# A nanobody against MutS

The target is the DNA mismatch repair protein MutS from Acidobacteriota, possibly just one domain of it.

Target sequence: MTEDEQPVELPIEDSIDLHTFAPRDIPDVVASYLEAAQEAGFEEVRIIHGRGIGVQKERVRGVLEKSALVEAFEEATPDRGGWGATVVRLARLRSS

Starting nanobody, numbered sequentially like the target: QVQLQESGGGLVQAGDSLRLSCAASGRTDSIYSMGWFRQAPGKEREFVAASLPVDIYADSVKGRFTISRNNAKNTVYLQMNSLKPEDTAVYYCVAGTNPGGGFSPDDNGDTYWGQGTQVTVSS

Predicted starting complex, target first:
């Protein structure tokens, strides 16, 4: 089976785990990740921020609410991280 | 058990370019992320750029710095263009073994750091 050229890439989703970034870096990291993921063609990404009553979850949501790259976001389902992750649907690039 | 070896730092003039390299050895098949942080005198260490499944940048360097990675050589590069005096810092290479991508700035057992290389940009 030869699939060296195909119109649809296998995974349309990607993820980043923020547990290991310093809190002060989170806004820049998230913003850059969203831009890079959209340019790479991902339609959906999962941001793993942790389940705590967390400054991190609020910090991430603040970036997502302001981003023109974000079409929608919601808590992940339990089998994808639940409260510890946010699923983000990326806006498609609109050509004029 | 990952070792990082940096090269490419130096003294340059504002507006110049410089390319940093960082080669990983040891258990390189456990590396998921590589990147760069920097620390200027009297300031906290800050994120610069990282190569995950995608490349990400701090806002202060976006458009001027480019991270790239040669996976066959387990080497990450930082091409720094249009350097400014405020880019003066010790630049640290970092490698992370966390499968979700990312690094711990607090020297955890799943993050490995280089010794740092000085970049000095004079006006």
């Amino acid at each position: 089976m030869t699939e060296d050229e195909q119109p649809v890439e296998l995974p349309i989703e990607d993820s980043i785990d923020l547990h290991t970034f310093a809190p002060r870096d989170i806004p820049d990291v998230v913003a850059s990740y969203l831009e890079a993921a959209q340019e790479a063609g991902f339609e959906e990404v999962r941001i793993i921020h942790g389940r705590g009553i967390g400054v991190q979850k609020e910090r991430v949501r603040g970036v997502l609410e302001k981003s023109a790259l974000v079409e929608a976001f919601e808590e992940a389902t339990p089998d994808r991280g639940g409260w510890g992750a946010t699923v983000v649907r990326l806006a498609r690039l609109r050509s004029s | 058990q990952v070792q990082l070896q940096e090269s490419g730092g130096g003294l340059v003039q504002a507006g110049d370019s410089l390319r940093l390299s960082c080669a990983a050895s040891g258990r390189t098949d456990s590396i998921y992320s590589m990147g760069w942080f920097r620390q200027a005198p009297g300031k906290e260490r800050e994120f610069v750029a990282a190569s995950l499944p995608v490349d990400i940048y701090a806002d202060s360097v976006k458009g001027r710095f480019t991270i790239s990675r040669n996976n066959a050589k387990n080497t990450v590069y930082l091409q720094m263009n249009s350097l400014k005096p405020e880019d003066t810092a010790v630049y640290y290479c970092v490698a992370g073994t966390n499968p979700g991508g990312g690094f711990s700035p607090d020297d955890n057992g799943d993050t490995y750091w280089g010794q740092g290389t000085q970049v000095t940009v004079s006006s």

None of these binders has been made or assayed, so every structure and outcome is a computed prediction.

## CDR2 and CDR3 along the target's strand

The first mutant combines L52P, N98L, G102S and F103W. The binder's Leu52 in CDR2 rests on target Ile16. In CDR3, Asn98 and Gly102 graze target Asp17, while Phe103 lies against target Phe21 and makes a backbone hydrogen bond to Thr20. The mutant is inferior by the score to the starting design and cannot be placed reliably. Two hydrophobic contacts may be disturbed at once, but no single mutation can be blamed.

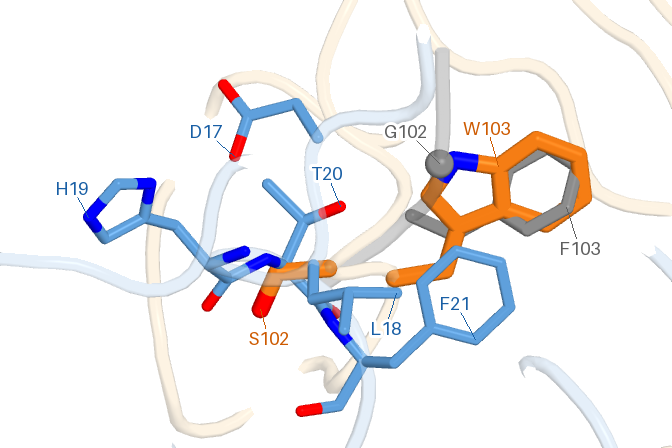
F103W and G102S laid onto the earlier pose near target Asp17, Thr20 and Phe21, with old side chains gray, new ones orange and target residues blue. Only one of the repeated predictions is pictured each time, with dashes for its possible hydrogen bonds; the text counts only contacts that most of the models share.

Next come L52R and F103L, again replacing the residues that cover target Ile16 and Phe21. By the score this pair is inferior, and its position on the target is uncertain. Arginine brings charge to a hydrophobic contact and leucine offers less surface than an aromatic ring, so either could be responsible.

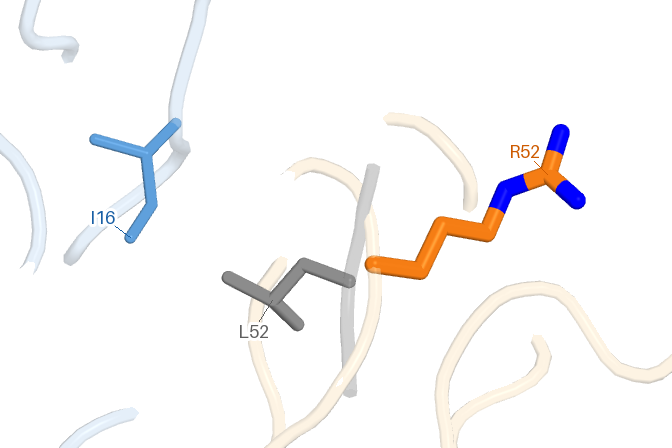
L52R laid onto the earlier pose beside target Ile16.

Y57F removes the hydroxyl from a CDR2 residue that makes a backbone hydrogen bond to target Ser32, and N98Q lengthens the side chain grazing target Asp17. The mutant is superior by the score and becomes the best design so far. Phe57 keeps the bond, which needs no tyrosine hydroxyl, and Gln98 now settles against Asp17. The longer reach is a plausible benefit, though the two mutations are not separated.

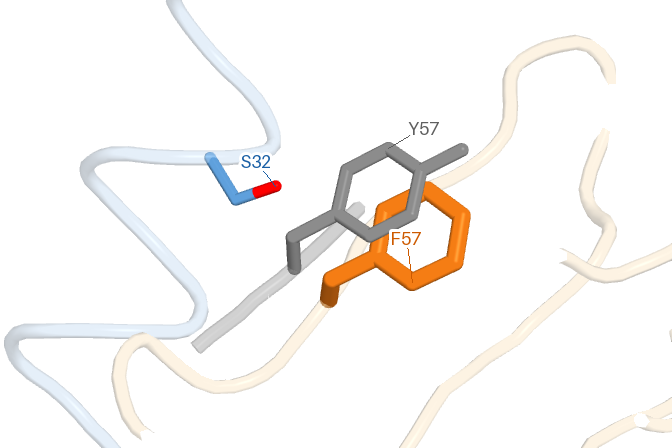
Y57F with target Ser32.

P99S changes a CDR3 proline that has no lasting contact with the target. The score marks it as far inferior to the best design so far. No dependable binding pose emerges, and the old contacts do not explain why.

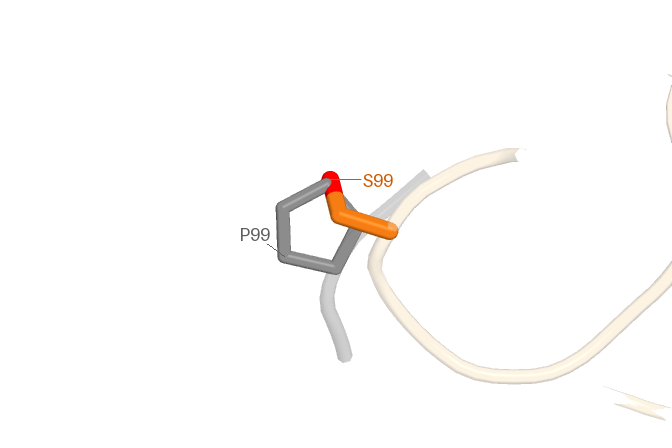
P99S, with no target residue near enough to draw.

P99E puts an acid in place of the same noncontacting proline. It too is far inferior by the score, with an uncertain placement. Two different substitutions giving this result suggest an indirect effect, perhaps on the shape of CDR3 in this particular sequence.

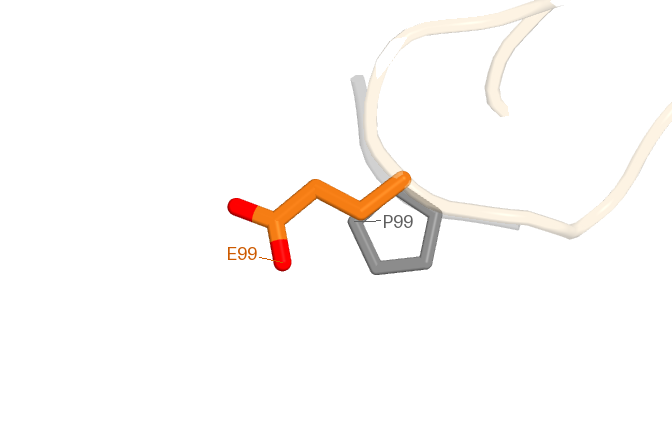
P99E laid onto the earlier pose, with no target residue in drawing range.

The next mutant carries P53N, F57Y, S104P and P105Q. The binder's Pro53 sits against target Asp14, Phe57 bonds to Ser32, Ser104 brushes Asp17, His19 and Thr20, and Pro105 leans on His19. The combination is inferior by the score, and its pose is unresolved. Removing two prolines and adding another could reshape both loops, but the cause is not isolated.

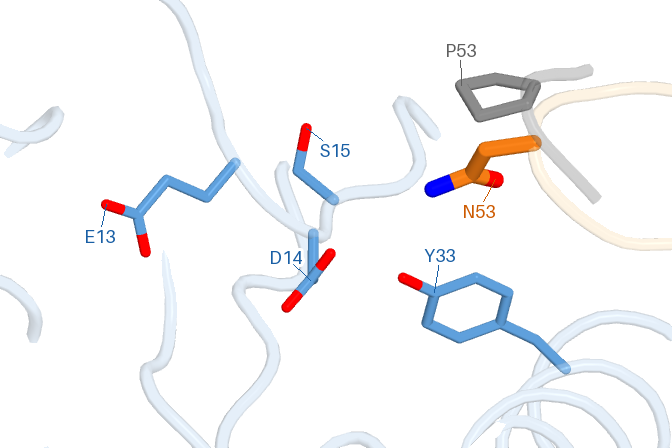
P53N among target Glu13, Asp14, Ser15 and Tyr33.

L52Y, D55E, F57W and G100Y each enlarge a binder residue. Leu52 at this point touches target Ile16 and Tyr33, Asp55 skims Ser32 and Ala36, and Phe57 and Gly100 make backbone hydrogen bonds to Ser32 and Ser15, respectively. This mutant comes out far inferior by the score and finds no convincing position. The added bulk may exceed the room available.

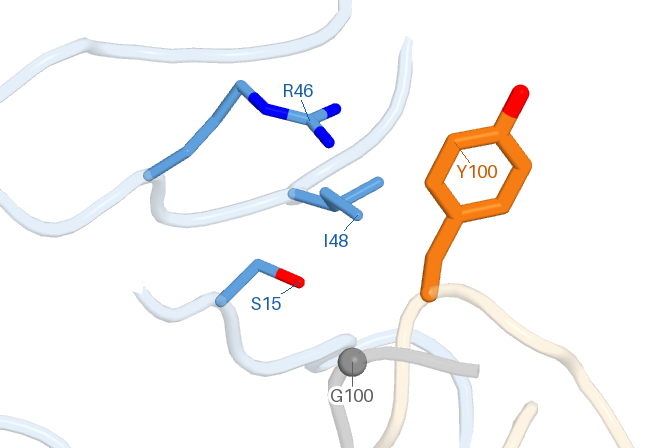
G100Y laid onto the earlier pose near target Ser15, Arg46 and Ile48.

G100Y is then paired with F103M. Gly100 supplies the bond to target Ser15, while Phe103 contacts target Thr20 and Phe21 and shares a main-chain hydrogen bond with Asp17. Judged by the score, the pair is far inferior, and the complex is poorly defined. Tyrosine may crowd the target's strand, or flexible methionine may be a poor substitute for a flat ring.

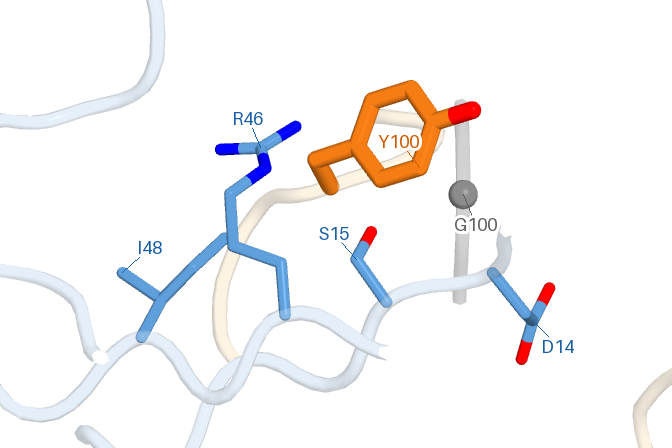
G100Y laid onto the earlier pose beside target Asp14, Ser15, Arg46 and Ile48.

## Around target Asp14, Asp17 and Asp28

D29F, D59R, S104R and P105H arrive together. The binder's Asp29 in CDR1 makes no sustained contact, and Asp59 in CDR2 presses against the like charge of target Asp28. Ser104 lightly meets target Asp17, His19 and Thr20, and Pro105 rests on His19. By the score the mutant is superior, and all four mutations are carried forward.

Arg59 now forms a salt bridge with Asp28 and Arg104 forms one with Asp17, while Phe29 and His105 have no steady partner. The binder's Gly101 gains a main-chain bond to target Ser15 as Gly100 loses its own. Framework Trp113 reaches target Thr20, and Leu52 lets go of target Tyr33. Better charge matching is the likeliest explanation, although neither arginine is tried alone.

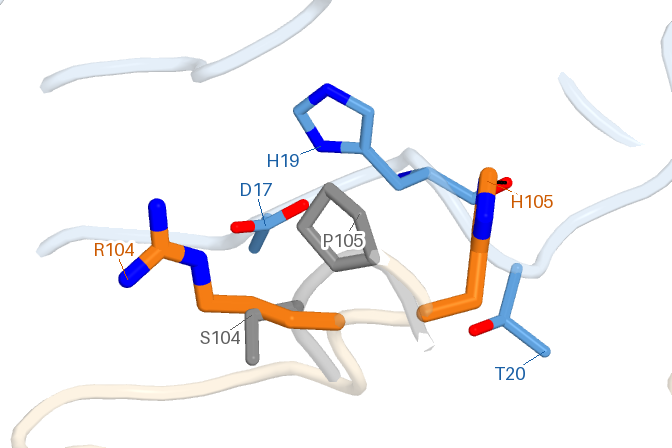
S104R and P105H with target Asp17, His19 and Thr20.

P53Q replaces the CDR2 proline lying against target Asp14. This single mutation is superior by the score and joins the best design so far. Gln53 keeps Asp14 and also reaches target Phe42, and framework Glu46 picks up a salt bridge with target Arg24. A long, flexible side chain with a polar tip seems to suit a site bordered by an acid and an aromatic ring.

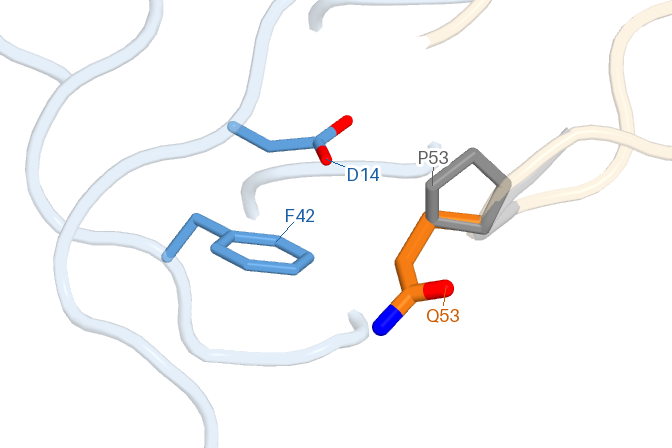
P53Q with target Asp14 and Phe42.

D55W and G101W introduce two tryptophans. The binder's Asp55 only brushes target Ser32 and Ala36, whereas Gly101 hydrogen bonds backbone to backbone with Ser15 and Asp17. The result is far inferior by the score, with no trustworthy pose. Such pairing requires a close approach, which a large ring at 101 could obstruct, but Trp55 may also contribute.

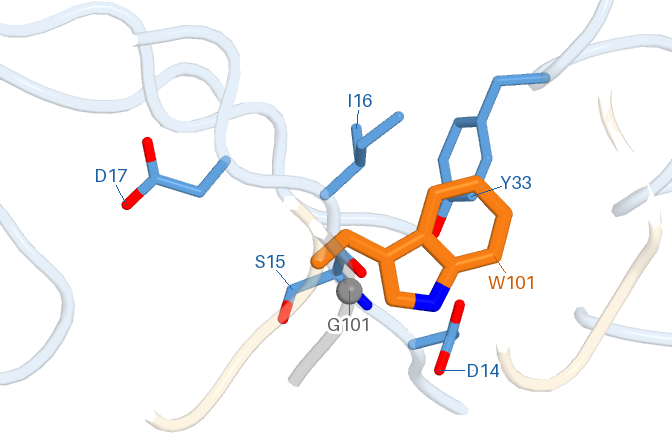
G101W laid onto the earlier pose along target Asp14 to Asp17, with Tyr33.

R59H and G101K replace the arginine bridging to target Asp28 and the glycine paired with target Ser15 and Asp17. The score rates this mutant far inferior. The binder shifts on the target: His59 has a backbone hydrogen bond to Asp28 but no salt bridge, Lys101 merely grazes Asp17, and Gln53 loses target Phe42. A positive charge near Asp17 apparently does not make up for the lost pairing and salt bridge.

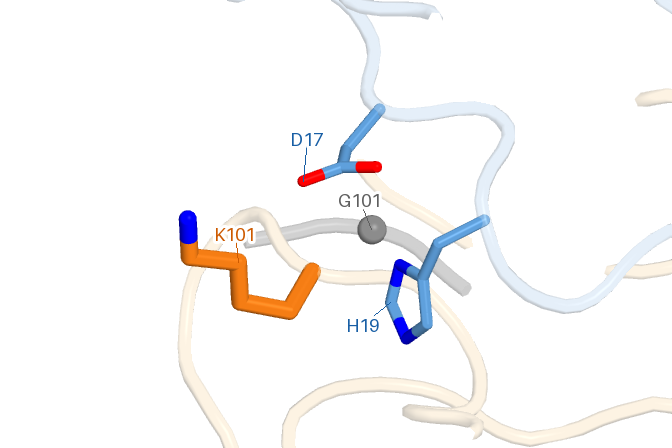
G101K near target Asp17 and His19, with the old binder laid onto the new pose.

Q53I swaps the glutamine touching target Asp14 and Phe42 for a branched hydrophobic residue. It proves inferior by the score. Ile53 retains Phe42 and meets target Leu10, but gives up Asp14. Spanning both Asp14 and Phe42 therefore appears more useful than adding hydrophobic contact.

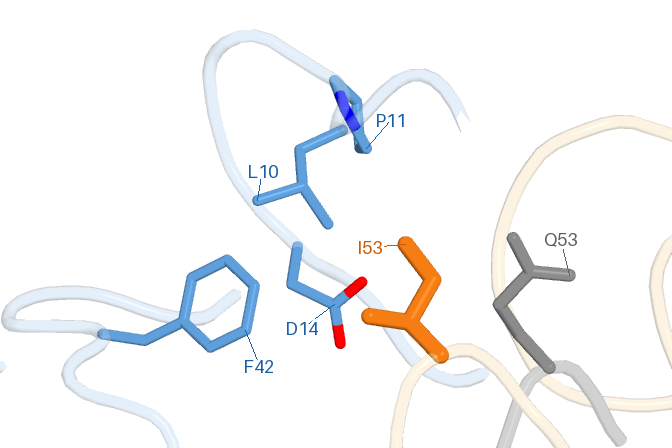
Q53I among target Leu10, Pro11, Asp14 and Phe42.

## The helix face and the Phe21 loop

I56L and R59Y both alter CDR2 where it meets the target's helix. The binder's Ile56 nestles against target Ser32 and Tyr33, and Arg59 pairs with Asp28. Far inferior by the score, this mutant has no well-defined placement. Tyrosine cannot supply the salt bridge, and leucine's different branching may fit the helix less well.

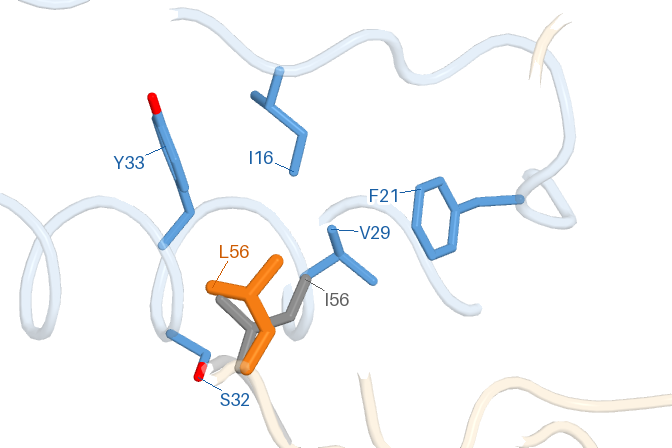
I56L laid onto the earlier pose near target Ile16, Phe21, Val29, Ser32 and Tyr33.

G101Y and F103Q change two CDR3 contacts. Gly101 pairs with the backbone of target Ser15 and Asp17, while Phe103 bonds to the Thr20 backbone and covers Thr20 and Phe21. The mutant is far inferior by the score, and its docking is unreliable. Crowding at 101 and the loss of hydrophobic surface at 103 are both plausible causes.

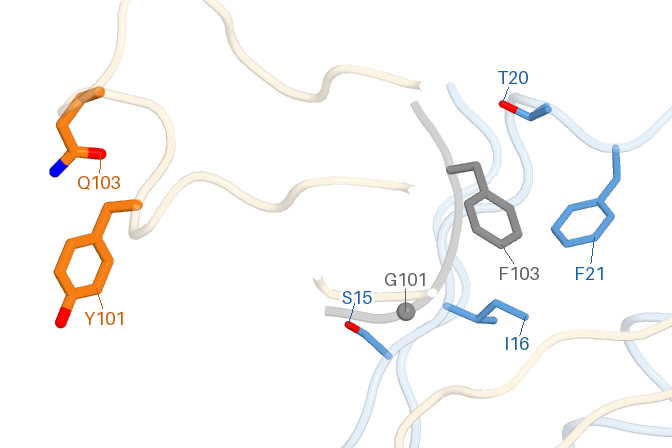
G101Y and F103Q laid onto the earlier pose with target Ser15, Ile16, Thr20 and Phe21.

F103A, on its own, removes the ring that lies against target Thr20 and Phe21. The score places it far inferior to the best design so far. Ala103 keeps no steady contact, the binder's Gly101 loses both main-chain bonds, and Glu46 loses its bridge to target Arg24. The ring thus seems to do more than cover Phe21, probably also holding CDR3 in register with the target's strand.

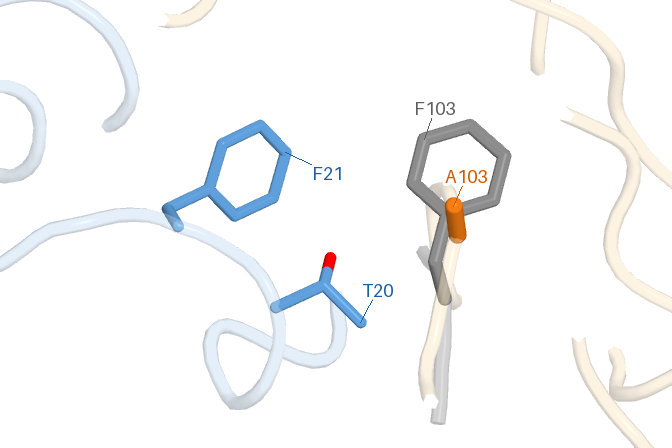
F103A facing target Thr20 and Phe21.

## CDR1, the CDR3 loop and the tip of CDR2

Y32N in CDR1 is combined with P99E in CDR3. Neither the binder's Tyr32 nor its Pro99 touches the target consistently. The pair is superior by the score and becomes the best design so far.

Asn32 stays clear of the target, and Glu99 just reaches target Ser15. Elsewhere, Gln98 gains a hydrogen bond to target Asp17, and framework Glu44 adds packing and a backbone hydrogen bond with target Arg24. The binder loses the Glu46 bridge to Arg24, one Phe103 bond to Thr20, and the packing of Arg104 against Asp17. P99E alone was far inferior earlier, so its effect seems to depend on context, whether that is Asn32 or the mutations adopted in between. The contacts do not settle which.

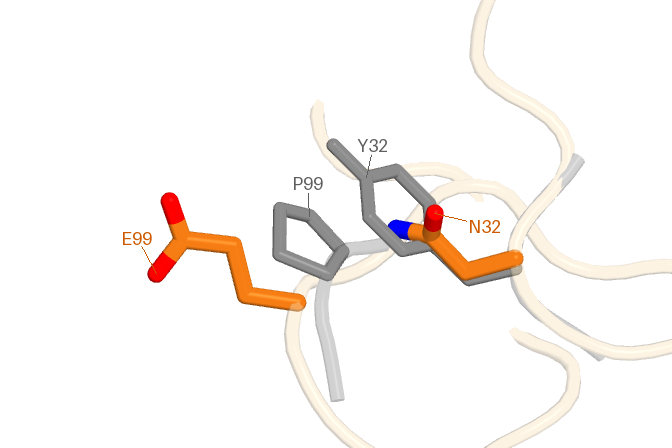
P99E and Y32N, with no target residue close enough to draw.

Another mutant brings together Q53P, V54I, R59D and G100L. The binder's Gln53 spans target Asp14 and Phe42, Val54 fits against Tyr33, Ala36 and Phe42, Arg59 bridges to Asp28, and Gly100 skims Ser15. By the score it is far inferior, and no credible pose is found. It undoes the favorable P53Q, returns an acid opposite Asp28 and adds bulk in two places, any of which could matter.

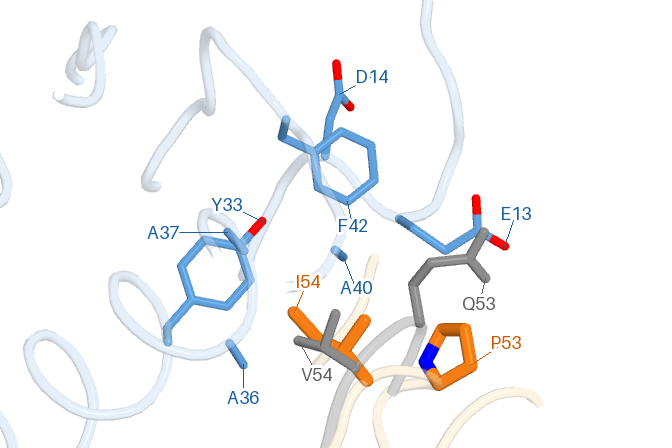
V54I and Q53P near target Asp14, Tyr33, Ala36, Ala40 and Phe42.

Q53Y and V54F place aromatic rings side by side in CDR2, where Gln53 meets target Asp14 and Phe42 and Val54 meets Tyr33, Ala36 and Phe42. This mutant scores as far inferior, and where it would sit is unclear. Two rings may be too much for a surface that valine already reaches.

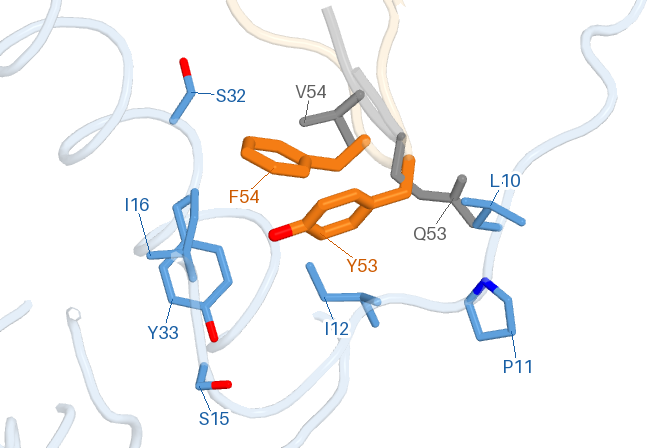
V54F and Q53Y near target Ile12, Ser15, Ile16, Ser32 and Tyr33.

## What the predictions favor against MutS

The best design overall is the one obtained with Y32N and P99E, which also carries D29F, P53Q, Y57F, D59R, N98Q, S104R and P105H. It is far superior to the start by the score, and its interface is predicted with confidence.

Final sequence: QVQLQESGGGLVQAGDSLRLSCAASGRTFSINSMGWFRQAPGKEREFVAASLQVDIFARSVKGRFTISRNNAKNTVYLQMNSLKPEDTAVYYCVAGTQEGGGFRHDDNGDTYWGQGTQVTVSS

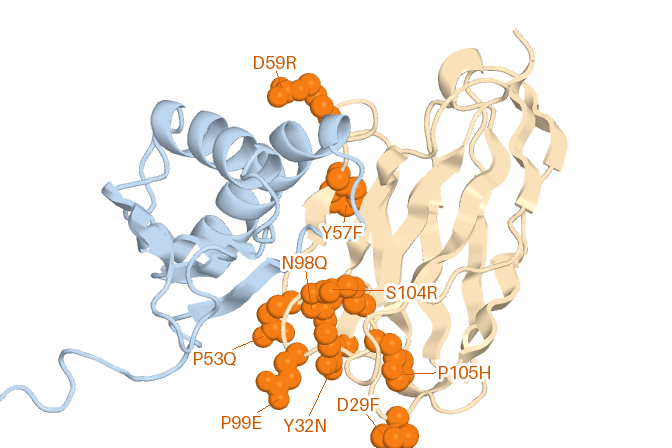
The whole final complex, with the target pale blue, the binder pale orange and side chains that differ from the start as orange spheres.

The predictions favor aromatic cover for target Phe21, supplied by the binder's Phe103 together with framework Phe37 and Phe47. Phe103 has the most direct support, since removing its ring alone is very costly. Beside it, Thr111 and Trp113 meet target Thr20. Along the target's strand, the modelled interface uses glycine at binder position 101 to pair with the backbone of Ser15 and Asp17, and glutamine at 98 to hydrogen bond to Asp17.

In CDR2, the favored side chains are moderate in size: Leu52 on target Ile16, Val54 against Tyr33, Ala36 and Phe42, and Ile56 against Ser32 and Tyr33. Glutamine at 53 is preferred to proline or isoleucine, and position 57 contributes a backbone bond to Ser32. Opposite charges complete the predicted interface, with the binder's Arg59 facing Asp28, Arg104 facing Asp17, Lys62 facing Glu35 and Glu44 facing Arg24. One like-charge pair remains, between binder Glu46 and target Asp25.

The predictions argue against losing the phenylalanine at 103. They also disfavor large residues in place of Gly100 or Gly101, aromatic bulk at 52 to 55, and an acid opposite target Asp28, though these lessons come from combined mutations. Positions with little target contact, such as 99, can still change the outcome greatly and are best judged in the full sequence.